Scientist: How does a minibinder grip a surface that mixes greasy side chains with charges and exposed backbone? The target is a ricin B lectin domain-containing protein from Rhizophagus.

Target: MKFNFLLLLSTALTAVAQLSNETMIIQSSGSDLFWALDNIKVVLKPREQAANWTIIRYSGGNYILLLPYDIPKKSVQYNGPGKQLTVEKNLNTKWLFEPESELPELICSSKQTNMCATEDEECKVIALYNGAVPRQRWIFHKVH

Starting binder: MSEKKTYEELEPQFEAIGELYFQGKDPDEIIRAFVKKAGLDPKYQDDYLQMFLLVIAEMIKARQ

The predicted pose of the binder on its target:
Amino acid sequence: MKFNFLLLLSTALTAVAQLSNETMIIQSSGSDLFWALDNIKVVLKPREQAANWTIIRYSGGNYILLLPYDIPKKSVQYNGPGKQLTVEKNLNTKWLFEPESELPELICSSKQTNMCATEDEECKVIALYNGAVPRQRWIFHKVH
Amino acid sequence: MSEKKTYEELEPQFEAIGELYFQGKDPDEIIRAFVKKAGLDPKYQDDYLQMFLLVIAEMIKARQ
Repeated sequence: MKFNFLLLLSTALTAVAQLSNETMIIQSSGSDLFWALDNIKVVLKPREQAANWTIIRYSGGNYILLLPYDIPKKSVQYNGPGKQLTVEKNLNTKWLFEPESELPELICSSKQTNMCATEDEECKVIALYNGAVPRQRWIFHKVH
Repeated sequence: MSEKKTYEELEPQFEAIGELYFQGKDPDEIIRAFVKKAGLDPKYQDDYLQMFLLVIAEMIKARQ
């Protein structure tokens, strides 16, 4: 029991640091618009209406599950080329991106890796072929 | 069939091993080891992984 205080203090600090890295908001690289929900549809809205997103990294760190913070048991789903992203009761869609990146990043479906989240002219987030254009690049902000 | 454990049956155990995720361990590895240690049928390993990921998500929310 003589050194339990030091072990307890170290464990507590590690847990707090890890917790702050898993919830974020997602911003368009070219605007002040953020990922949000219109019912189950992923849309873009001003910061005041931004949704919070929980991420879980797995499969050796290569895949990320995107889950809305306020909706249990649902995740962001790729619905095929040209289709809007939705939040569904389904964890089958995994995403490829680096949430810790300091640069705007692509968010692409692991099911079809050349199809990436894209802002359209109607403020929807849709899946389009990777052109590496600004409307396909996203900035991740941690939420505390 | 009835041999697969439910989310509700496993939730407390998933909460206990969920600390391994926050320590940096891969959820795939955590669940593979858990299925073996708990004597669960490995044909349901992907289902158990999905249940575990949901528990991790709720643990993240609770820690905010």

Colleague: It has to cover the greasy parts while finding partners for the polar ones. None of these binders has been made or tested; the structures and binding effects are all predictions.

Scientist: Take binder isoleucine 56 to phenylalanine, in helix 3, where it rests on the target's own Ile56. Is the prediction stronger, weaker or unchanged?

Colleague: Weaker. The variant finds no reliable position on the target, perhaps because the ring is too bulky.

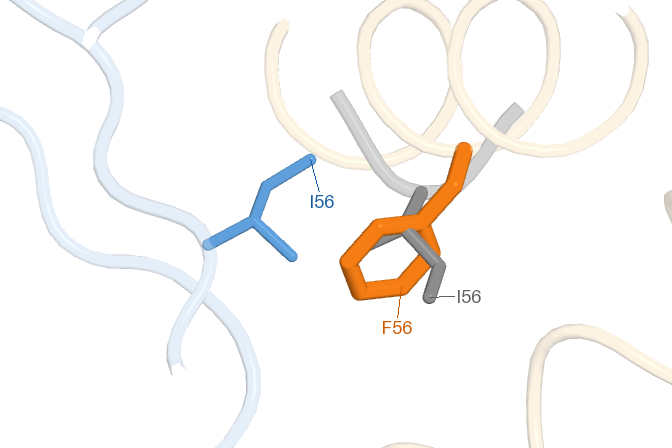
Isoleucine 56 (gray) to phenylalanine (orange), with target Ile56 (blue). Throughout, dashed lines are the polar contacts of just the one model drawn; only those that persist from model to model count as bonds in the text.

Scientist: Lysine 25 to aspartate changes a loop residue with no lasting target contact. Is binding predicted to improve?

Colleague: Yes, and this becomes the best design so far. Asp25 has no steady partner either, but the binder shifts: its Gln50 hydrogen-bonds to the backbone of target Asn90, while its Tyr21 leaves target Ile56. Charge reversal may matter, though the contacts don't settle it.

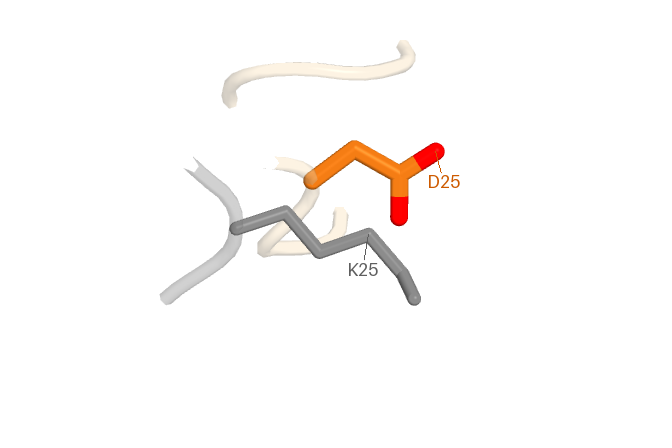
Lysine 25 to aspartate, with no target residue close enough to draw.

Scientist: In helix 3, binder Lys61 lies against target Tyr69 and hydrogen-bonds to the backbone there and at Pro68. Does lysine 61 to arginine help or harm?

Colleague: It harms predicted binding. Arginine keeps those contacts, but binder Gln50 and Glu58 lose hydrogen bonds to the target's backbone, so its broader tip may nudge the helix.

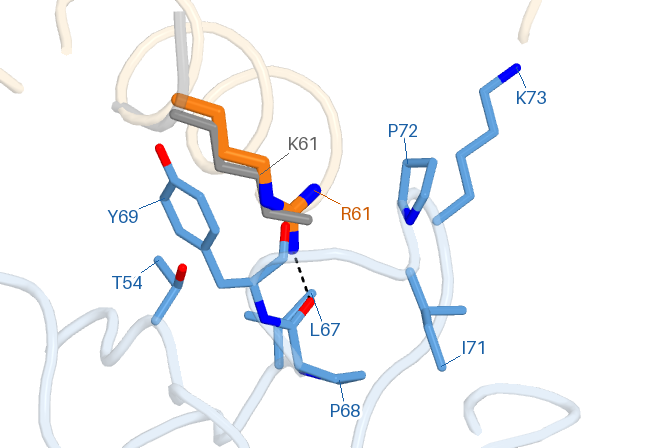
Lysine 61 to arginine, with target Pro68, Tyr69 and Lys73.

Scientist: Now pair lysine 61 to glutamate with aspartate 26 to glutamate, at a loop position grazing target Ser59. Does the target get a stronger partner?

Colleague: Yes, a stronger predicted partner, so both swaps carry forward. Glu61 still holds target Tyr69 and forms a salt bridge with target Lys73. The longer Glu26 lies against target Tyr58 and Ser59, and a shift brings binder Tyr21 onto target Ile56 and Arg57. Opposite charges plausibly help, but neither swap can be credited alone.

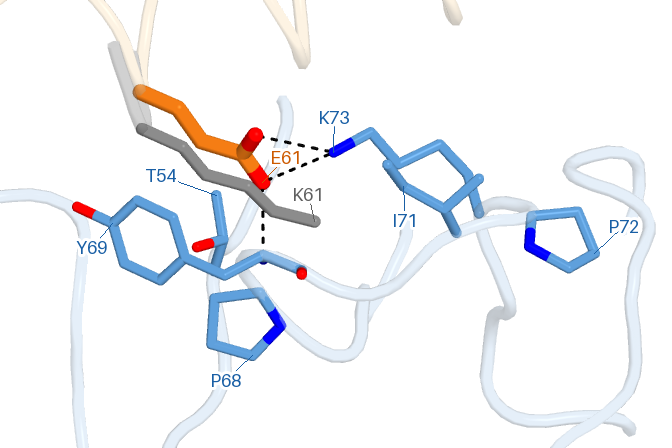
Lysine 61 to glutamate, with target Tyr69 and Lys73.

Scientist: Would leucine 49 to tyrosine, where helix 3 leans on target Tyr58, change binding?

Colleague: Yes, it is expected to be far weaker. Tyrosine still meets that ring, but binder Glu26 loses it, and binder Asp28 loses its bond to the backbone of target Ser59. The extra bulk may push them away.

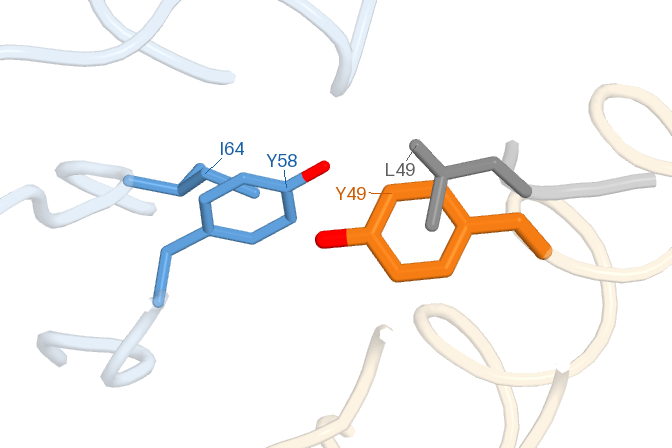
Leucine 49 to tyrosine, with target Tyr58 and Ile64.

Scientist: Leucine 53 to serine shortens a helix 3 side chain touching target Ile64 and Leu91. How does that compare with the best design so far?

Colleague: It is predicted to bind far better, and the swap is kept. Ser53 hydrogen-bonds to target Tyr58. A small polar group seems to suit the space beside that tyrosine, even at the price of hydrophobic contact.

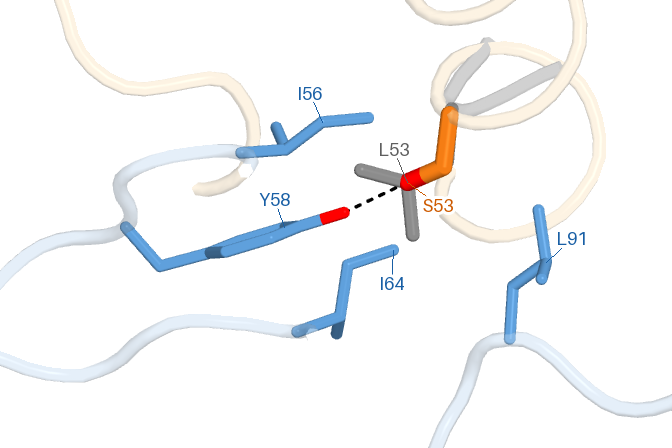
Leucine 53 to serine, with target Tyr58, Ile64 and Leu91.

Scientist: Binder Gln50 brushes target Leu91 and Asn92. Would you class glutamine 50 to glutamate as stronger, weaker or no change?

Colleague: Essentially no predicted change, so glutamine stays. Glu50 hydrogen-bonds to the backbone of target Leu91, while binder Ile60 leaves target Glu22. The gain and loss may cancel.

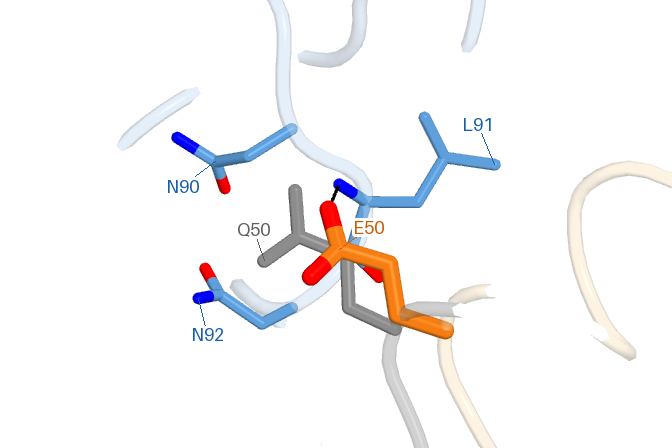
Glutamine 50 to glutamate, with target Asn90, Leu91 and Asn92.

Scientist: Binder Leu49 touches target Tyr58, and binder Glu61 holds target Tyr69 and Lys73. Is binding better with leucine 49 to isoleucine plus glutamate 61 to methionine?

Colleague: No, it is modelled as worse. Ile49 hardly reaches target Tyr58, and Met61 rests on target Pro68 and Tyr69 without the salt bridge or hydrogen bond. Either swap could be responsible.

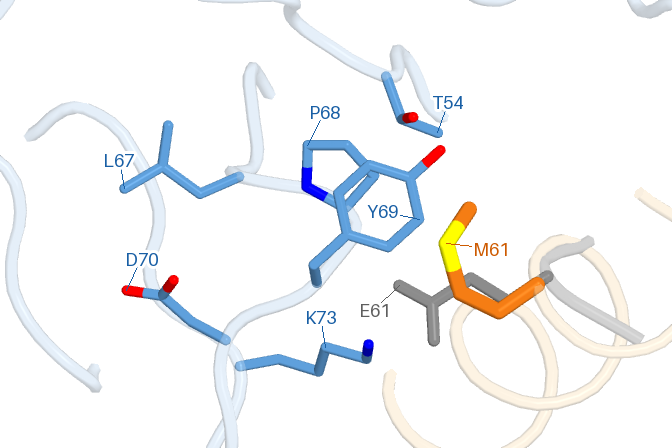
Glutamate 61 to methionine, with target Pro68, Tyr69 and Lys73.

Scientist: Does proline 27 to glutamine help or harm? That proline, in helix 2, sits against target Tyr58.

Colleague: It greatly harms predicted binding, leaving no dependable bound arrangement. Proline's rigid ring probably both fits the tyrosine and shapes the start of the helix.

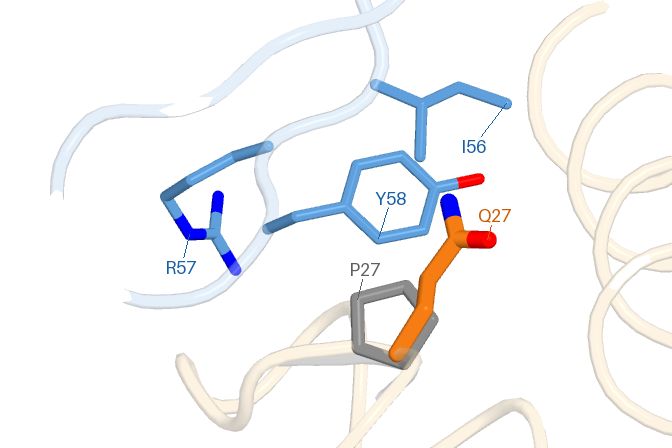
Proline 27 to glutamine, overlaid on the earlier pose, with target Ile56, Arg57 and Tyr58.

Scientist: Could leucine 49 to arginine, again at the contact with target Tyr58, make a stronger partner?

Colleague: No, a far weaker one is predicted, with no trustworthy placement. Alongside tyrosine and isoleucine, this suggests the spot prefers leucine's shape as well as its greasiness.

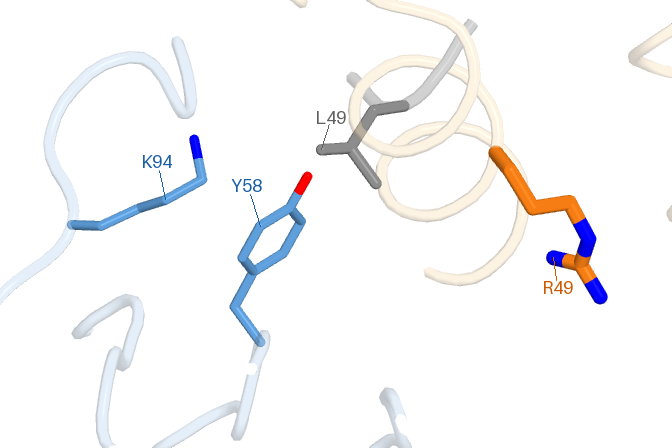
Leucine 49 to arginine, with target Tyr58 and Lys94.

Scientist: Would glutamine 50 to methionine make any difference at that light contact with target Leu91 and Asn92?

Colleague: Yes, computed binding is much weaker. Met50 only skims target Leu91, the binder shifts, and its Ile60 leaves target Glu22. The glutamate variant loses that contact harmlessly, so polarity at position 50 may be what matters.

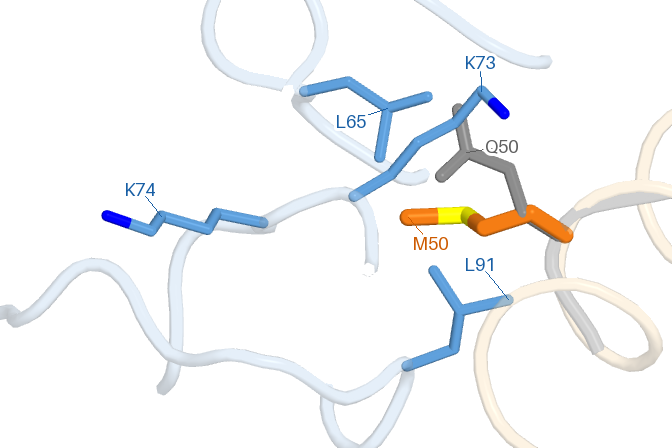
Glutamine 50 to methionine, the old binder overlaid on the new pose, with target Lys73 and Leu91.

Scientist: Binder Glu58, in helix 3, forms a salt bridge with target Lys73. How does glutamate 58 to valine compare?

Colleague: It is expected to bind far worse. Valine scarcely reaches the lysine, and binder Ile60 loses target Glu22 and Thr54. The charge pair may anchor this stretch of helix.

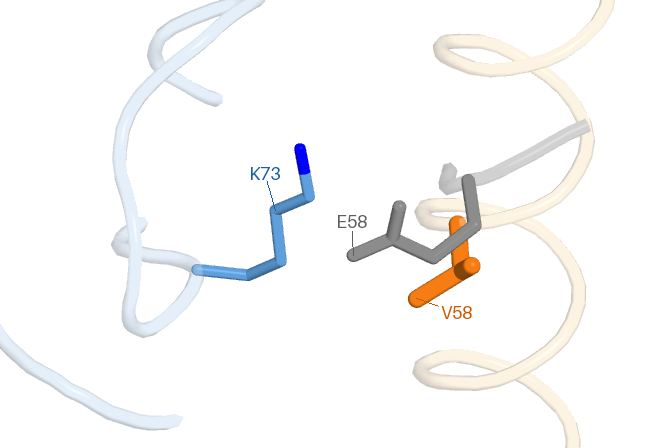
Glutamate 58 to valine, with target Lys73.

Scientist: In helix 2, binder Asp28 touches target Tyr58 and hydrogen-bonds to both backbone and side chain of target Ser59. Is aspartate 28 to tyrosine stronger, weaker or unchanged?

Colleague: Far weaker, by prediction. Tyrosine only grazes those residues, binder Glu26 loses both, and binder Ser53 loses its hydrogen bond. The short carboxylate seems to organize the whole patch.

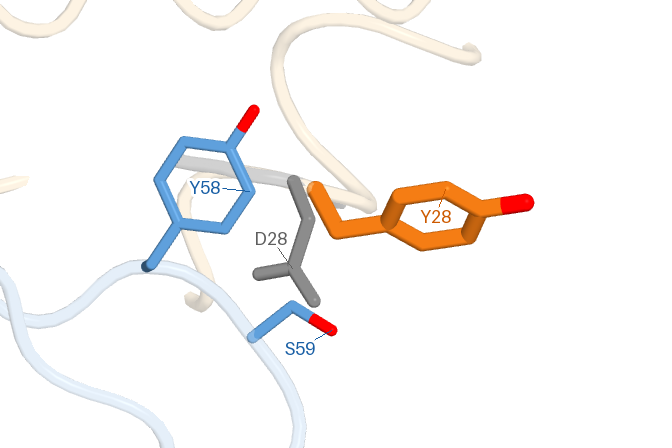
Aspartate 28 to tyrosine, the old binder overlaid on the new pose, with target Tyr58 and Ser59.

Scientist: Binder Leu54 covers target Lys73 and Leu91, and binder Ile60 covers target Glu22, Thr54 and Ile56. Is binding better with leucine 54 to aspartate plus isoleucine 60 to lysine?

Colleague: No, the prediction is far worse, with no convincing docked position. Burying charges probably costs more than nearby opposite charges repay, though the swaps can't be separated.

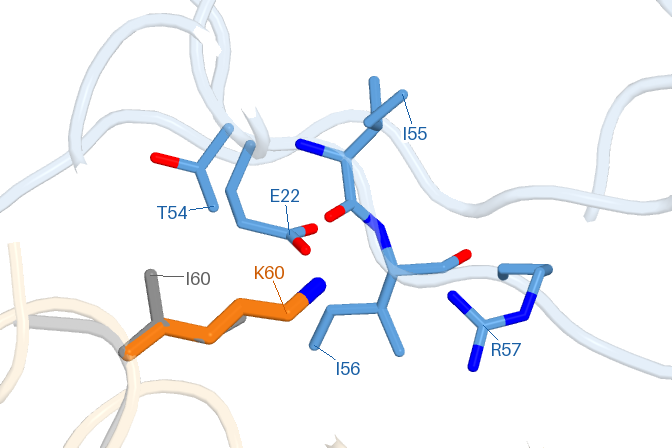
Isoleucine 60 to lysine, overlaid on the earlier pose, with target Glu22, Thr54 and Ile56.

Scientist: Back at the hydrogen bonds to target Ser59, does aspartate 28 to methionine help or harm?

Colleague: It harms modelled binding severely. Methionine touches the serine without bonding to it, the binder shifts, and its Glu26 and Ser53 again lose their holds. As with tyrosine, bulk seems no substitute for aspartate's hydrogen bonds.

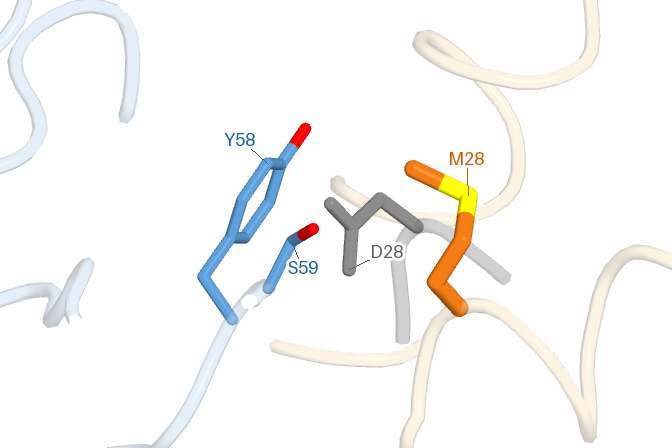
Aspartate 28 to methionine, with target Tyr58 and Ser59.

Scientist: Binder Arg63, late in helix 3, has no stable target contact. Does arginine 63 to glutamate give a stronger partner?

Colleague: No, a much weaker one is predicted. Glutamate has no stable contact either, yet the binder moves: its Tyr21 and Glu26 lose contacts, while its Asp46 and Gln50 meet target Tyr58. The contacts don't explain the move.

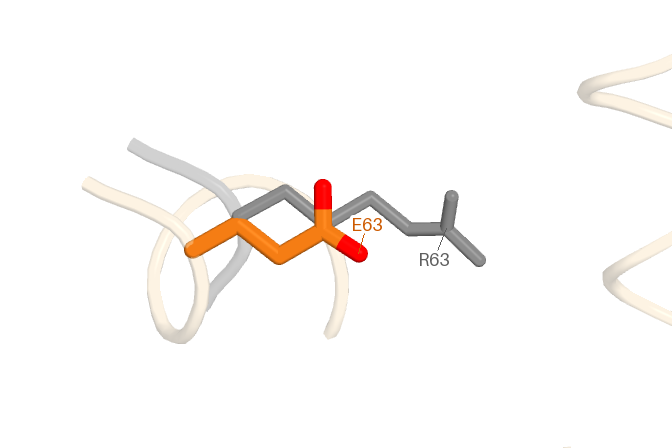
Arginine 63 to glutamate, the old binder overlaid on the new pose, with no target residue close enough to draw.

Scientist: Would alanine 57 to leucine, where helix 3 meets target Lys73, alter binding?

Colleague: Yes, it is predicted to be far weaker. Leucine reaches target Thr54, Ile56 and Leu67, but binder Glu61 loses target Tyr69 and binder Asp28 loses target Tyr58. The larger side chain may act as a wedge.

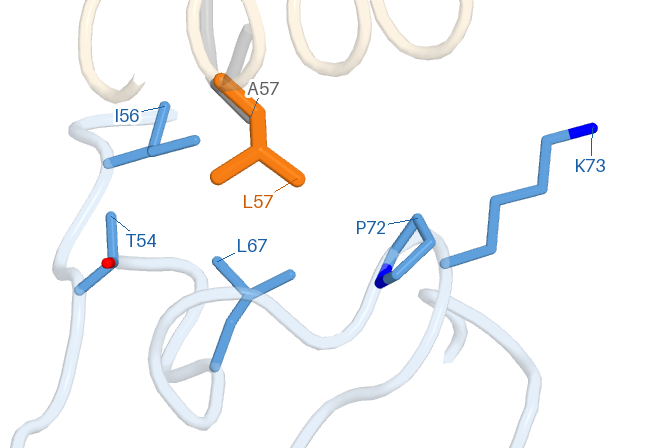
Alanine 57 to leucine, the old binder overlaid on the new pose, with target Thr54, Ile56, Leu67 and Lys73.

Scientist: Which design is best overall?

Colleague: The one combining lysine 25 to aspartate, aspartate 26 to glutamate, leucine 53 to serine and lysine 61 to glutamate. It is predicted to bind far better than the start, with a confidently modelled interface.

Final binder: MSEKKTYEELEPQFEAIGELYFQGDEPDEIIRAFVKKAGLDPKYQDDYLQMFSLVIAEMIEARQ

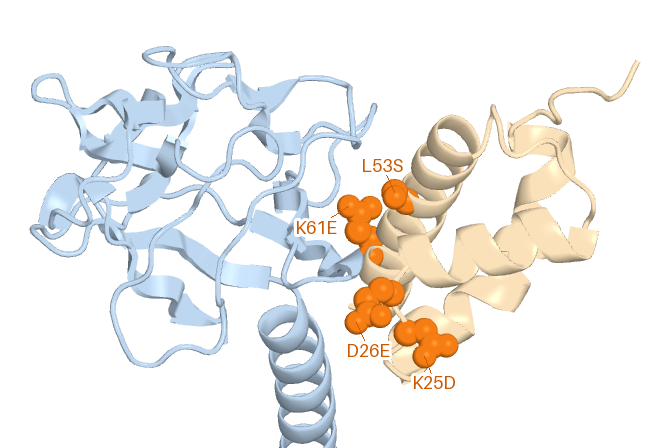
The final complex, target pale blue and binder pale orange, with side chains that differ from the start as orange spheres.

Scientist: So what does this target want from a binder?

Colleague: Around target Tyr58 and Ser59, the predictions favor close packing from binder Glu26, Pro27 and Leu49, with short hydrogen-bonding side chains at Asp28 and Ser53. Target Ile56 takes hydrophobic cover from binder Tyr21, Ile56 and Ile60. Around target Lys73, they favor acidic Glu58 and Glu61, greasy Leu54 and small Ala57 on the binder.

They also prefer a polar residue at binder position 50, and Asp25 and Arg63 at the margins, for less clear reasons. They argue against adding bulk at binder positions 49, 56 and 57, putting charges into hydrophobic contacts, and trading hydrogen bonds or salt bridges for grease.